The target was a GreA/GreB C-terminal domain-containing protein from the Bacteroidota/Chlorobiota group, a family best known for transcription elongation factors that help stalled RNA polymerase resume work. The binder was a nanobody, a single antibody domain that usually reads its target through three loops, CDR1, CDR2 and CDR3. Residues are numbered sequentially along each chain, not by an antibody scheme.

Target sequence: MSTRPLTLTAPDRALLGQILSSRAPTGDEARTLADLVVGMSEAVTVPSAEVPRTVVTLNSRVRVRPLGTDGAREFTLVVPGQADVQRGRLSVLTPVGGALLGRREGDVVTCEAPAGRVHYKIEAVLYQPEADGLAAAA

Starting nanobody: QVQLVESGGGLVQAGDSLRLSCAASGRTFSIDRMGWFRQAPGKERERVASISGDGRYIDYADSVKGRFTISRDNAKRTLYLQMNTLKPEDTAVYYCAAMVDFEYSYWGQGTQVTVSS

The structures here were computed, and so were the verdicts: they came from predicted interface scores, not from affinities measured at a bench.

In the starting model, CDR3 supplied the greasy center. The binder's Phe102 sat among the target's Val64, Pro66, Arg73, Phe75, Val96 and Tyr120, with Asp101 beside Arg73 and Tyr104 against Ala115. CDR2 followed the target loop around Gly68: Gly53 and Asp54 both made backbone-to-backbone hydrogen bonds with Gly68, while Ser52 and Tyr57 lay close by. Asp59 hydrogen-bonded to the backbone of Arg117. From CDR1, Ile31 paired with Asp70 through backbone atoms, and Arg33 touched Val118. This design was the first template.

## Mutant 1

The first mutant carried D54Y + Y57L in CDR2 and F102Y in CDR3. The likely effect of D54Y + Y57L + F102Y was that binding got much weaker, by prediction, so the template stayed as it was. Asp54 and Tyr57 had both held the Gly68 loop, and Phe102 had filled the greasy center. With all three replaced, the model gave no placement that could be trusted. One plausible reason is that tyrosine brought a polar hydroxyl into the mostly nonpolar surroundings of Phe102, but the three mutations cannot be separated.

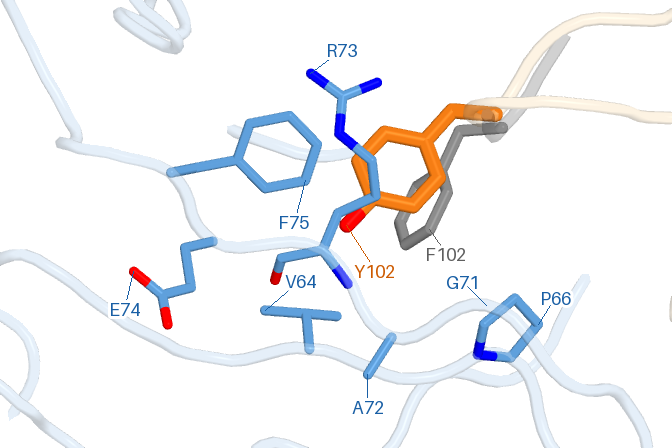
Close-up of F102Y laid onto the earlier design's pose, with the old side chain in gray, the new one in orange and target residues, including Val64, Pro66, Arg73 and Phe75, in blue. These views use one predicted model apiece and draw its polar contacts as dashes; only those that persist from model to model count as bonds in the text.

## Mutant 2

Next came S52N in CDR2 with F102Y in CDR3. We scored the S52N + F102Y variant, and the predicted verdict was strongly detrimental; the template was kept. Ser52 was a small residue resting against Gly68, and asparagine is bulkier, which may have crowded that contact. Phe102 again gave way to tyrosine. The predicted arrangement was too uncertain to show what either new side chain did.

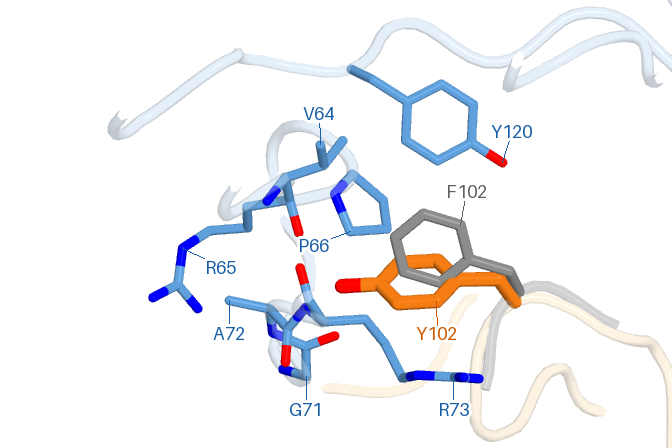
Close-up of F102Y laid onto the earlier design's pose, near the target's Val64, Pro66, Arg73 and Tyr120.

## Mutant 3

This mutant joined R33N in CDR1, D54Y in CDR2 and F102Q in CDR3. Carrying R33N + D54Y + F102Q, the binder formed a predicted interaction with the target far weaker than that of the template, which went forward unchanged. Arg33 had touched Val118, Asp54 had held Gly68, and Phe102 had covered the greasy center. Glutamine is polar and lacks an aromatic ring, so it was probably a poor substitute there. No reliable pose emerged, and the blame could not be divided.

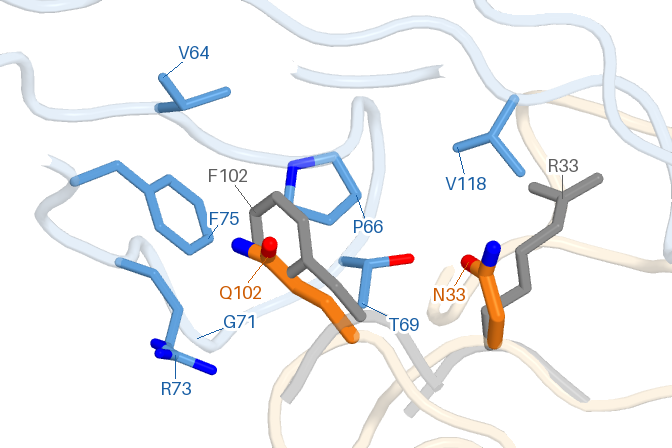
Close-up of R33N and F102Q laid onto the earlier design's pose, with target residues including Val64, Pro66, Phe75 and Val118.

## Mutant 4

Here I31V + R33W changed CDR1 and G53S changed CDR2. The consequence of I31V + R33W + G53S was strengthened binding, as predicted, and all three mutations entered the template. Val31 lost the backbone bond to Asp70. Trp33, however, hydrogen-bonded through its side chain to the backbone of Leu67 and lay against His119, where Arg33 had only touched Val118. Ser53 kept one bond to the Gly68 backbone, now from its side chain, but gave up the link to Thr69.

There were costs elsewhere: Arg47 moved close to the like-charged Arg117, and Asp59 lost its bond to that residue's backbone. The broad aromatic surface of tryptophan may have outweighed these losses, though the mutations were not tested apart.

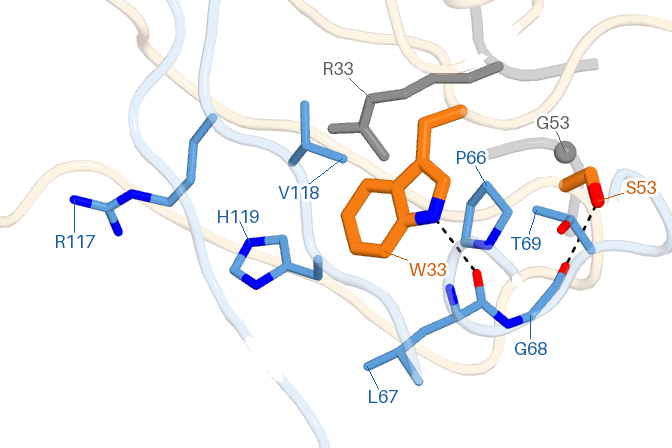
Close-up of R33W and G53S, with the target's Leu67, Gly68, Thr69, Arg117 and His119.

## Mutant 5

On the new template, the next mutant carried D32N in CDR1, D54E in CDR2 and D101T in CDR3. D32N + D54E + D101T appeared highly detrimental to predicted binding, and the template did not change. Asp32 had rested against Thr69, Asp54 had held Gly68, and Asp101 had formed a salt bridge with Arg73. Threonine has no charge with which to keep that bridge, a likely contributor to the loss. The interface could no longer be placed with confidence.

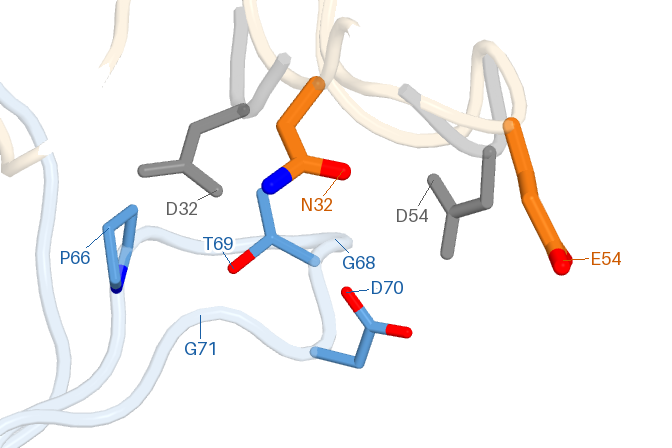
Close-up of D32N and D54E laid onto the earlier design's pose, near the target's Gly68, Thr69 and Asp70.

## Mutant 6

This one combined S52T in CDR2 with D101N + F102Q in CDR3. Versus the template, S52T + D101N + F102Q bound much worse in the prediction, and the template was retained. Ser52 had lain against Gly68, Asp101 had bridged to Arg73, and Phe102 had covered a patch that now included Arg65. Asparagine is close to aspartate in size but neutral, so the salt bridge to Arg73 could not survive. The model offered no dependable picture of the replacements.

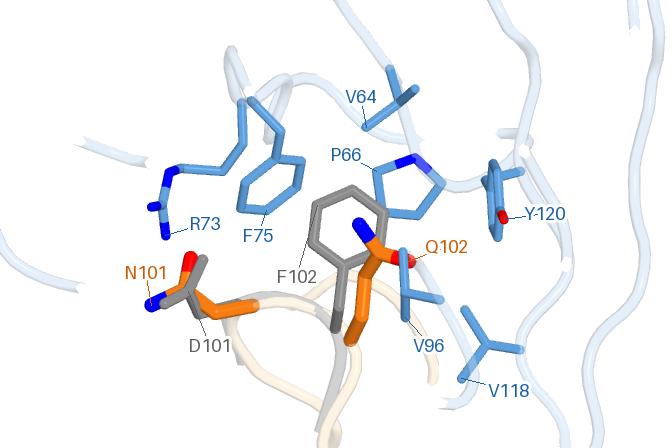
Close-up of D101N and F102Q laid onto the earlier design's pose, near the target's Pro66, Arg73, Phe75 and Tyr120.

## Mutant 7

Both mutations, F102T + Y104H, fell in CDR3. The likely effect of F102T + Y104H was that binding got much weaker, again by prediction, and neither was carried forward. Phe102 had covered Val64, Arg65, Pro66, Arg73, Phe75 and Tyr120, while Tyr104 had rested against Ala115 and Gly116. Threonine is far smaller than phenylalanine and probably left much of that surface uncovered. Since the pose was unreliable, the part played by His104 stayed unknown.

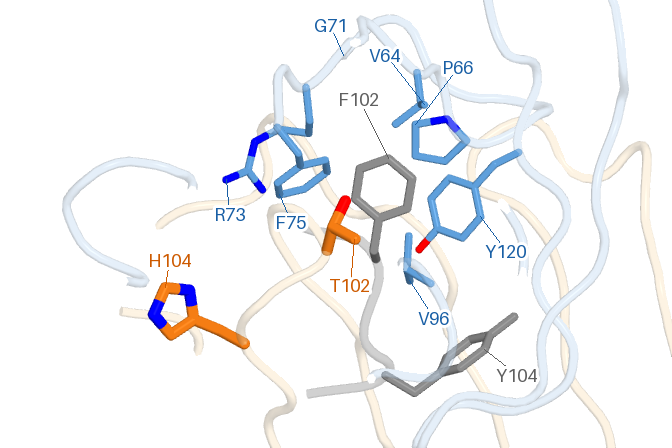
Close-up of F102T and Y104H, with target residues including Val64, Pro66, Arg73, Phe75 and Tyr120.

## Mutant 8

W33I in CDR1 was combined with M99I + D101Y in CDR3. We scored the W33I + M99I + D101Y variant, and the predicted verdict was strongly detrimental; the template held. Trp33 had bonded to the Leu67 backbone and lain against His119, Met99 had touched Val118, and Asp101 had bridged to Arg73. Isoleucine is greasy, but it has neither an aromatic ring nor a side-chain hydrogen-bonding group, so it could not repeat what Trp33 did. No firm placement was recovered.

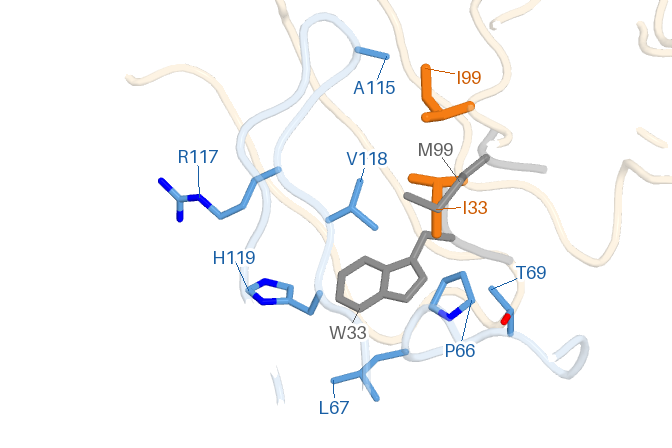
Close-up of W33I and M99I, near the target's Leu67, Val118 and His119.

## Mutant 9

F29K changed CDR1 and S53K changed CDR2. Carrying F29K + S53K, the binder formed a predicted interaction with the target stronger than that of the template, and both mutations were adopted. Residue 29 had no steady contact before or after. Ser53 had made one side-chain bond to the Gly68 backbone. Lys53 bonded to Gly68 backbone to backbone, rested against Thr69 and formed a salt bridge with Asp70. That pairing of opposite charges is the likeliest source of the gain, although F29K was never tested alone.

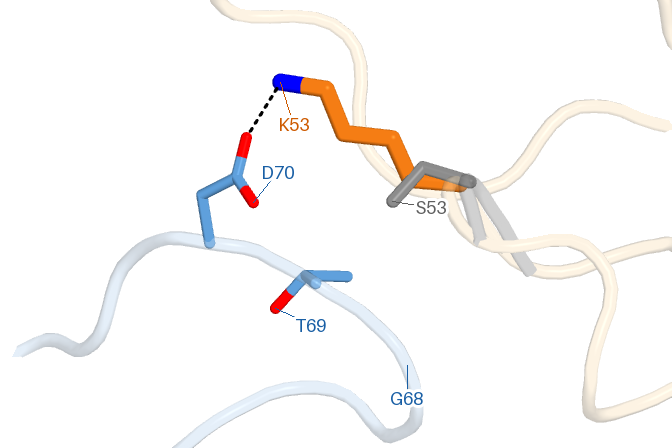
Close-up of S53K, with the target's Gly68, Thr69 and Asp70.

## Mutant 10

Three CDR2 positions changed together: D54S + Y57T + D59M. The consequence of D54S + Y57T + D59M was greatly weakened binding, as predicted, so the template stayed put. Asp54 had held Gly68, Tyr57 had covered Leu67 and Gly68, and Asp59 had formed a salt bridge with Arg117 and a hydrogen bond to His119. Methionine has no charge to offer Arg117, which probably hurt. The pose became untrustworthy, leaving the three effects tangled.

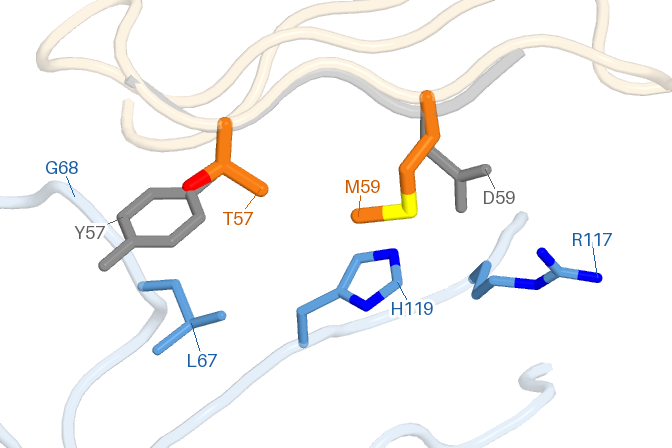
Close-up of Y57T and D59M laid onto the earlier design's pose, near the target's Leu67, Gly68, Arg117 and His119.

## Mutant 11

D54E in CDR2 was paired with Y104I in CDR3. D54E + Y104I appeared highly detrimental to predicted binding, and the template was unchanged. Asp54 had made its backbone bond to Gly68 and lain against it; glutamate keeps the charge but is longer, and may have fitted less well. Tyr104 had rested on Ala115 and Gly116, and isoleucine removed its ring. Neither replacement could be placed reliably.

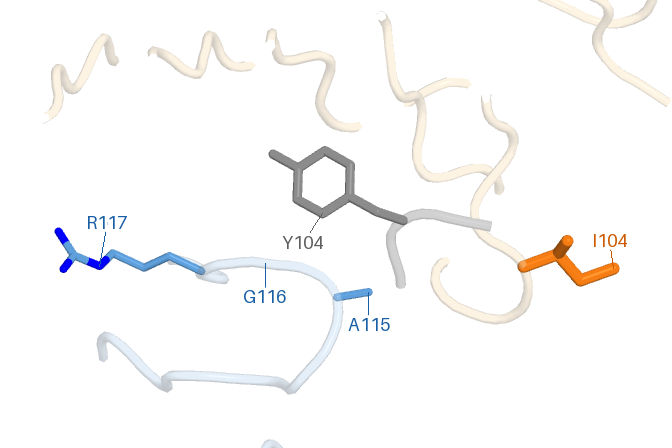
Close-up of Y104I laid onto the earlier design's pose, near the target's Ala115, Gly116 and Arg117.

## Mutant 12

Two neighbors in CDR1 changed: D32T + W33N. Versus the template, D32T + W33N bound much worse in the prediction, and neither mutation was kept. Asp32 had touched Thr69, and Trp33 had joined the Leu67 backbone and His119. Asparagine is polar but small, so it probably could not cover the surface that tryptophan had. The binding arrangement was again unresolved.

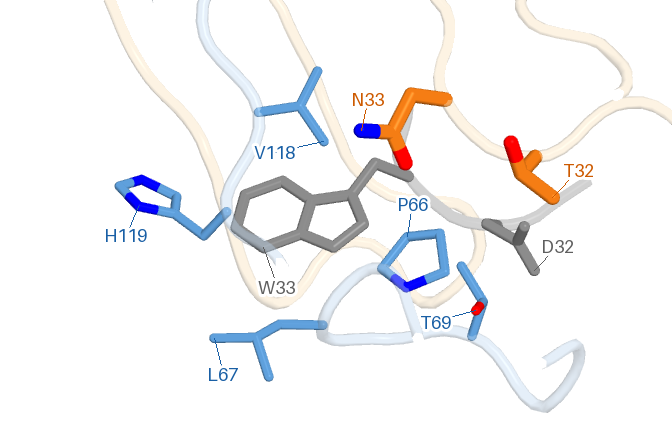
Close-up of D32T and W33N, near the target's Leu67, Thr69, Val118 and His119.

## Mutant 13

K53T in CDR2 was joined with F102Y in CDR3. The likely effect of K53T + F102Y was that binding got much weaker, by prediction, and the template stood. This time the contacts could be read. Thr53 kept the backbone bond to Gly68 and the touch on Thr69, but, having no charge, lost the salt bridge with Asp70. Tyr102 still covered most of the greasy patch and even added a side-chain bond to the Val64 backbone. The lost bridge may have mattered, but the contacts do not fully explain so large a drop.

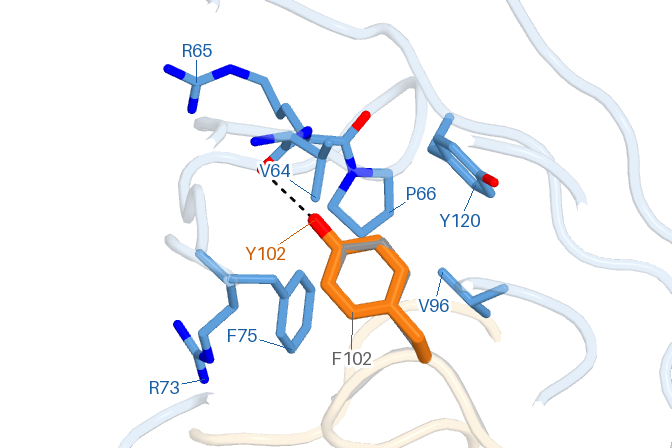
Close-up of F102Y, with target residues including Val64, Pro66, Arg73, Phe75 and Tyr120.

## Mutant 14

W33Y in CDR1 came with D101Q + Y104T in CDR3. We scored the W33Y + D101Q + Y104T variant, and the predicted verdict was strongly detrimental; the template remained. Tyr33 kept the bond to the Leu67 backbone and reached Pro66, Thr69 and Val118, but lost His119. Gln101 made only faint contact with Arg73, and Thr104 made none that lasted.

The whole binder also shifted, and Arg47 gained a salt bridge with Glu112. That did not rescue the prediction, perhaps because neutral Gln101 could not replace the charge pairing with Arg73.

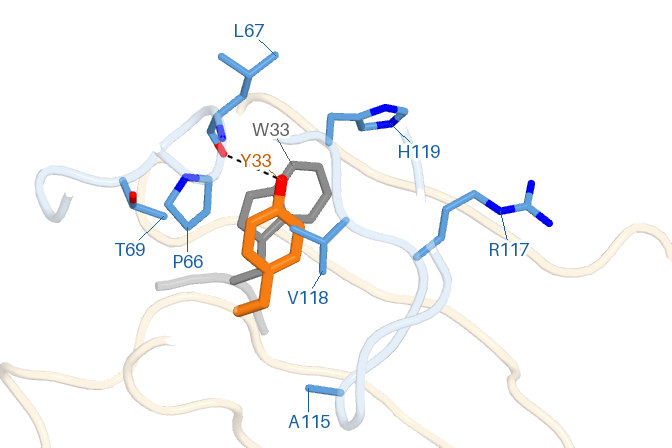
Close-up of W33Y, near the target's Pro66, Leu67, Thr69, Val118 and His119.

## Mutant 15

K53G in CDR2 was combined with S105A in CDR3. Carrying K53G + S105A, the binder formed a predicted interaction with the target far weaker than that of the template, which was left alone. Lys53 had bonded to Gly68, touched Thr69 and bridged to Asp70; glycine has no side chain with which to make that bridge. Ser105 had made no steady contact, so residue 53 is the likelier cause, though the pose was too uncertain to prove it.

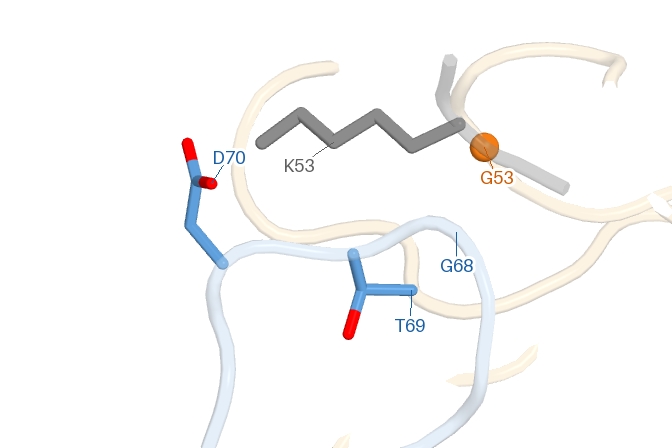
Close-up of K53G, with the target's Gly68, Thr69 and Asp70.

## Mutant 16

D32S in CDR1 joined Y57H + D59Y in CDR2. The consequence of D32S + Y57H + D59Y was greatly weakened binding, as predicted, and the template survived. Asp32 had touched Thr69, Tyr57 had covered Leu67 and Gly68, and Asp59 had paired with Arg117 and His119. Tyrosine is aromatic but uncharged, so the salt bridge to Arg117 was probably lost. No settled pose showed what replaced it.

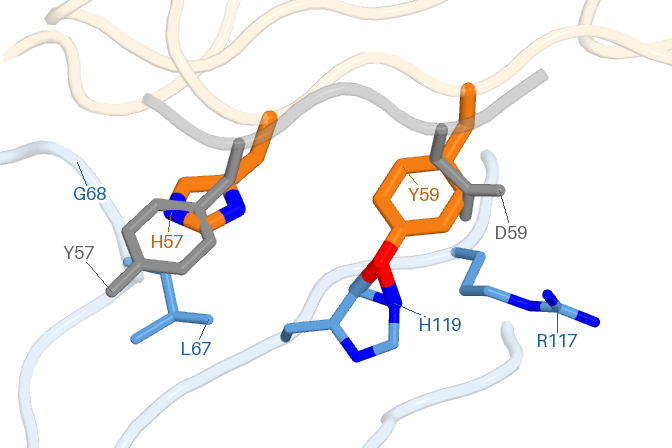
Close-up of Y57H and D59Y, near the target's Leu67, Gly68, Arg117 and His119.

## The design that remained

The best design overall was mutant 9, predicted to bind better than the start. It differed from the starting nanobody by F29K + I31V + R33W + G53K.

Final nanobody: QVQLVESGGGLVQAGDSLRLSCAASGRTKSVDWMGWFRQAPGKERERVASISKDGRYIDYADSVKGRFTISRDNAKRTLYLQMNTLKPEDTAVYYCAAMVDFEYSYWGQGTQVTVSS

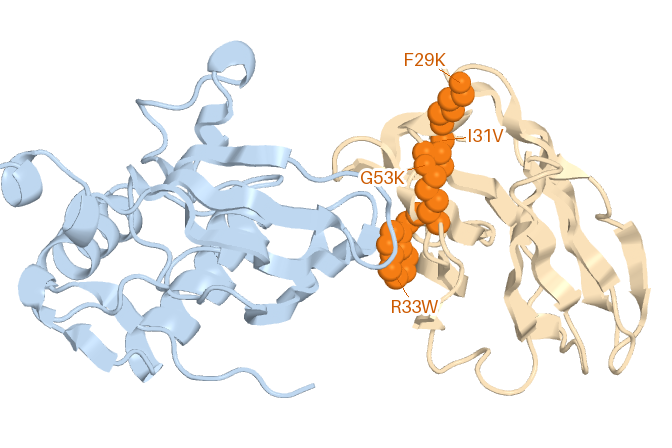
The whole final complex, with the target in pale blue, the binder in pale orange and the side chains that differ from the start as orange spheres.

## What this target wants from a binder

The predictions favored a large aromatic core flanked by well-placed charges. At position 102, phenylalanine suited the patch around Val64, Pro66, Phe75 and Tyr120; tyrosine, glutamine and threonine all appeared in losing mutants, though always with other mutations. At 33, tryptophan was favored over the original arginine, while isoleucine, asparagine and tyrosine fared poorly in combination. Tyrosines at 57 and 104 covered the Leu67–Gly68 and Ala115–Gly116 stretches, and no replacement tried at either did well.

Charge mattered in a specific pattern. Negative side chains were favored at 101, facing Arg73, and at 59, facing Arg117; every mutant that neutralized either one lost. A positive lysine was favored at 53, facing Asp70, and both mutants that removed it lost. Asp54, beside Gly68, tolerated no tested change, not even glutamate, while small Ser52 and Asp32 were also best left alone.

The advice, then, is to keep the aromatic residues broad, match each charge to its opposite, and avoid polar or undersized replacements at the center. Most of these mutations were tested in company, so each position's share remains an inference from computed models.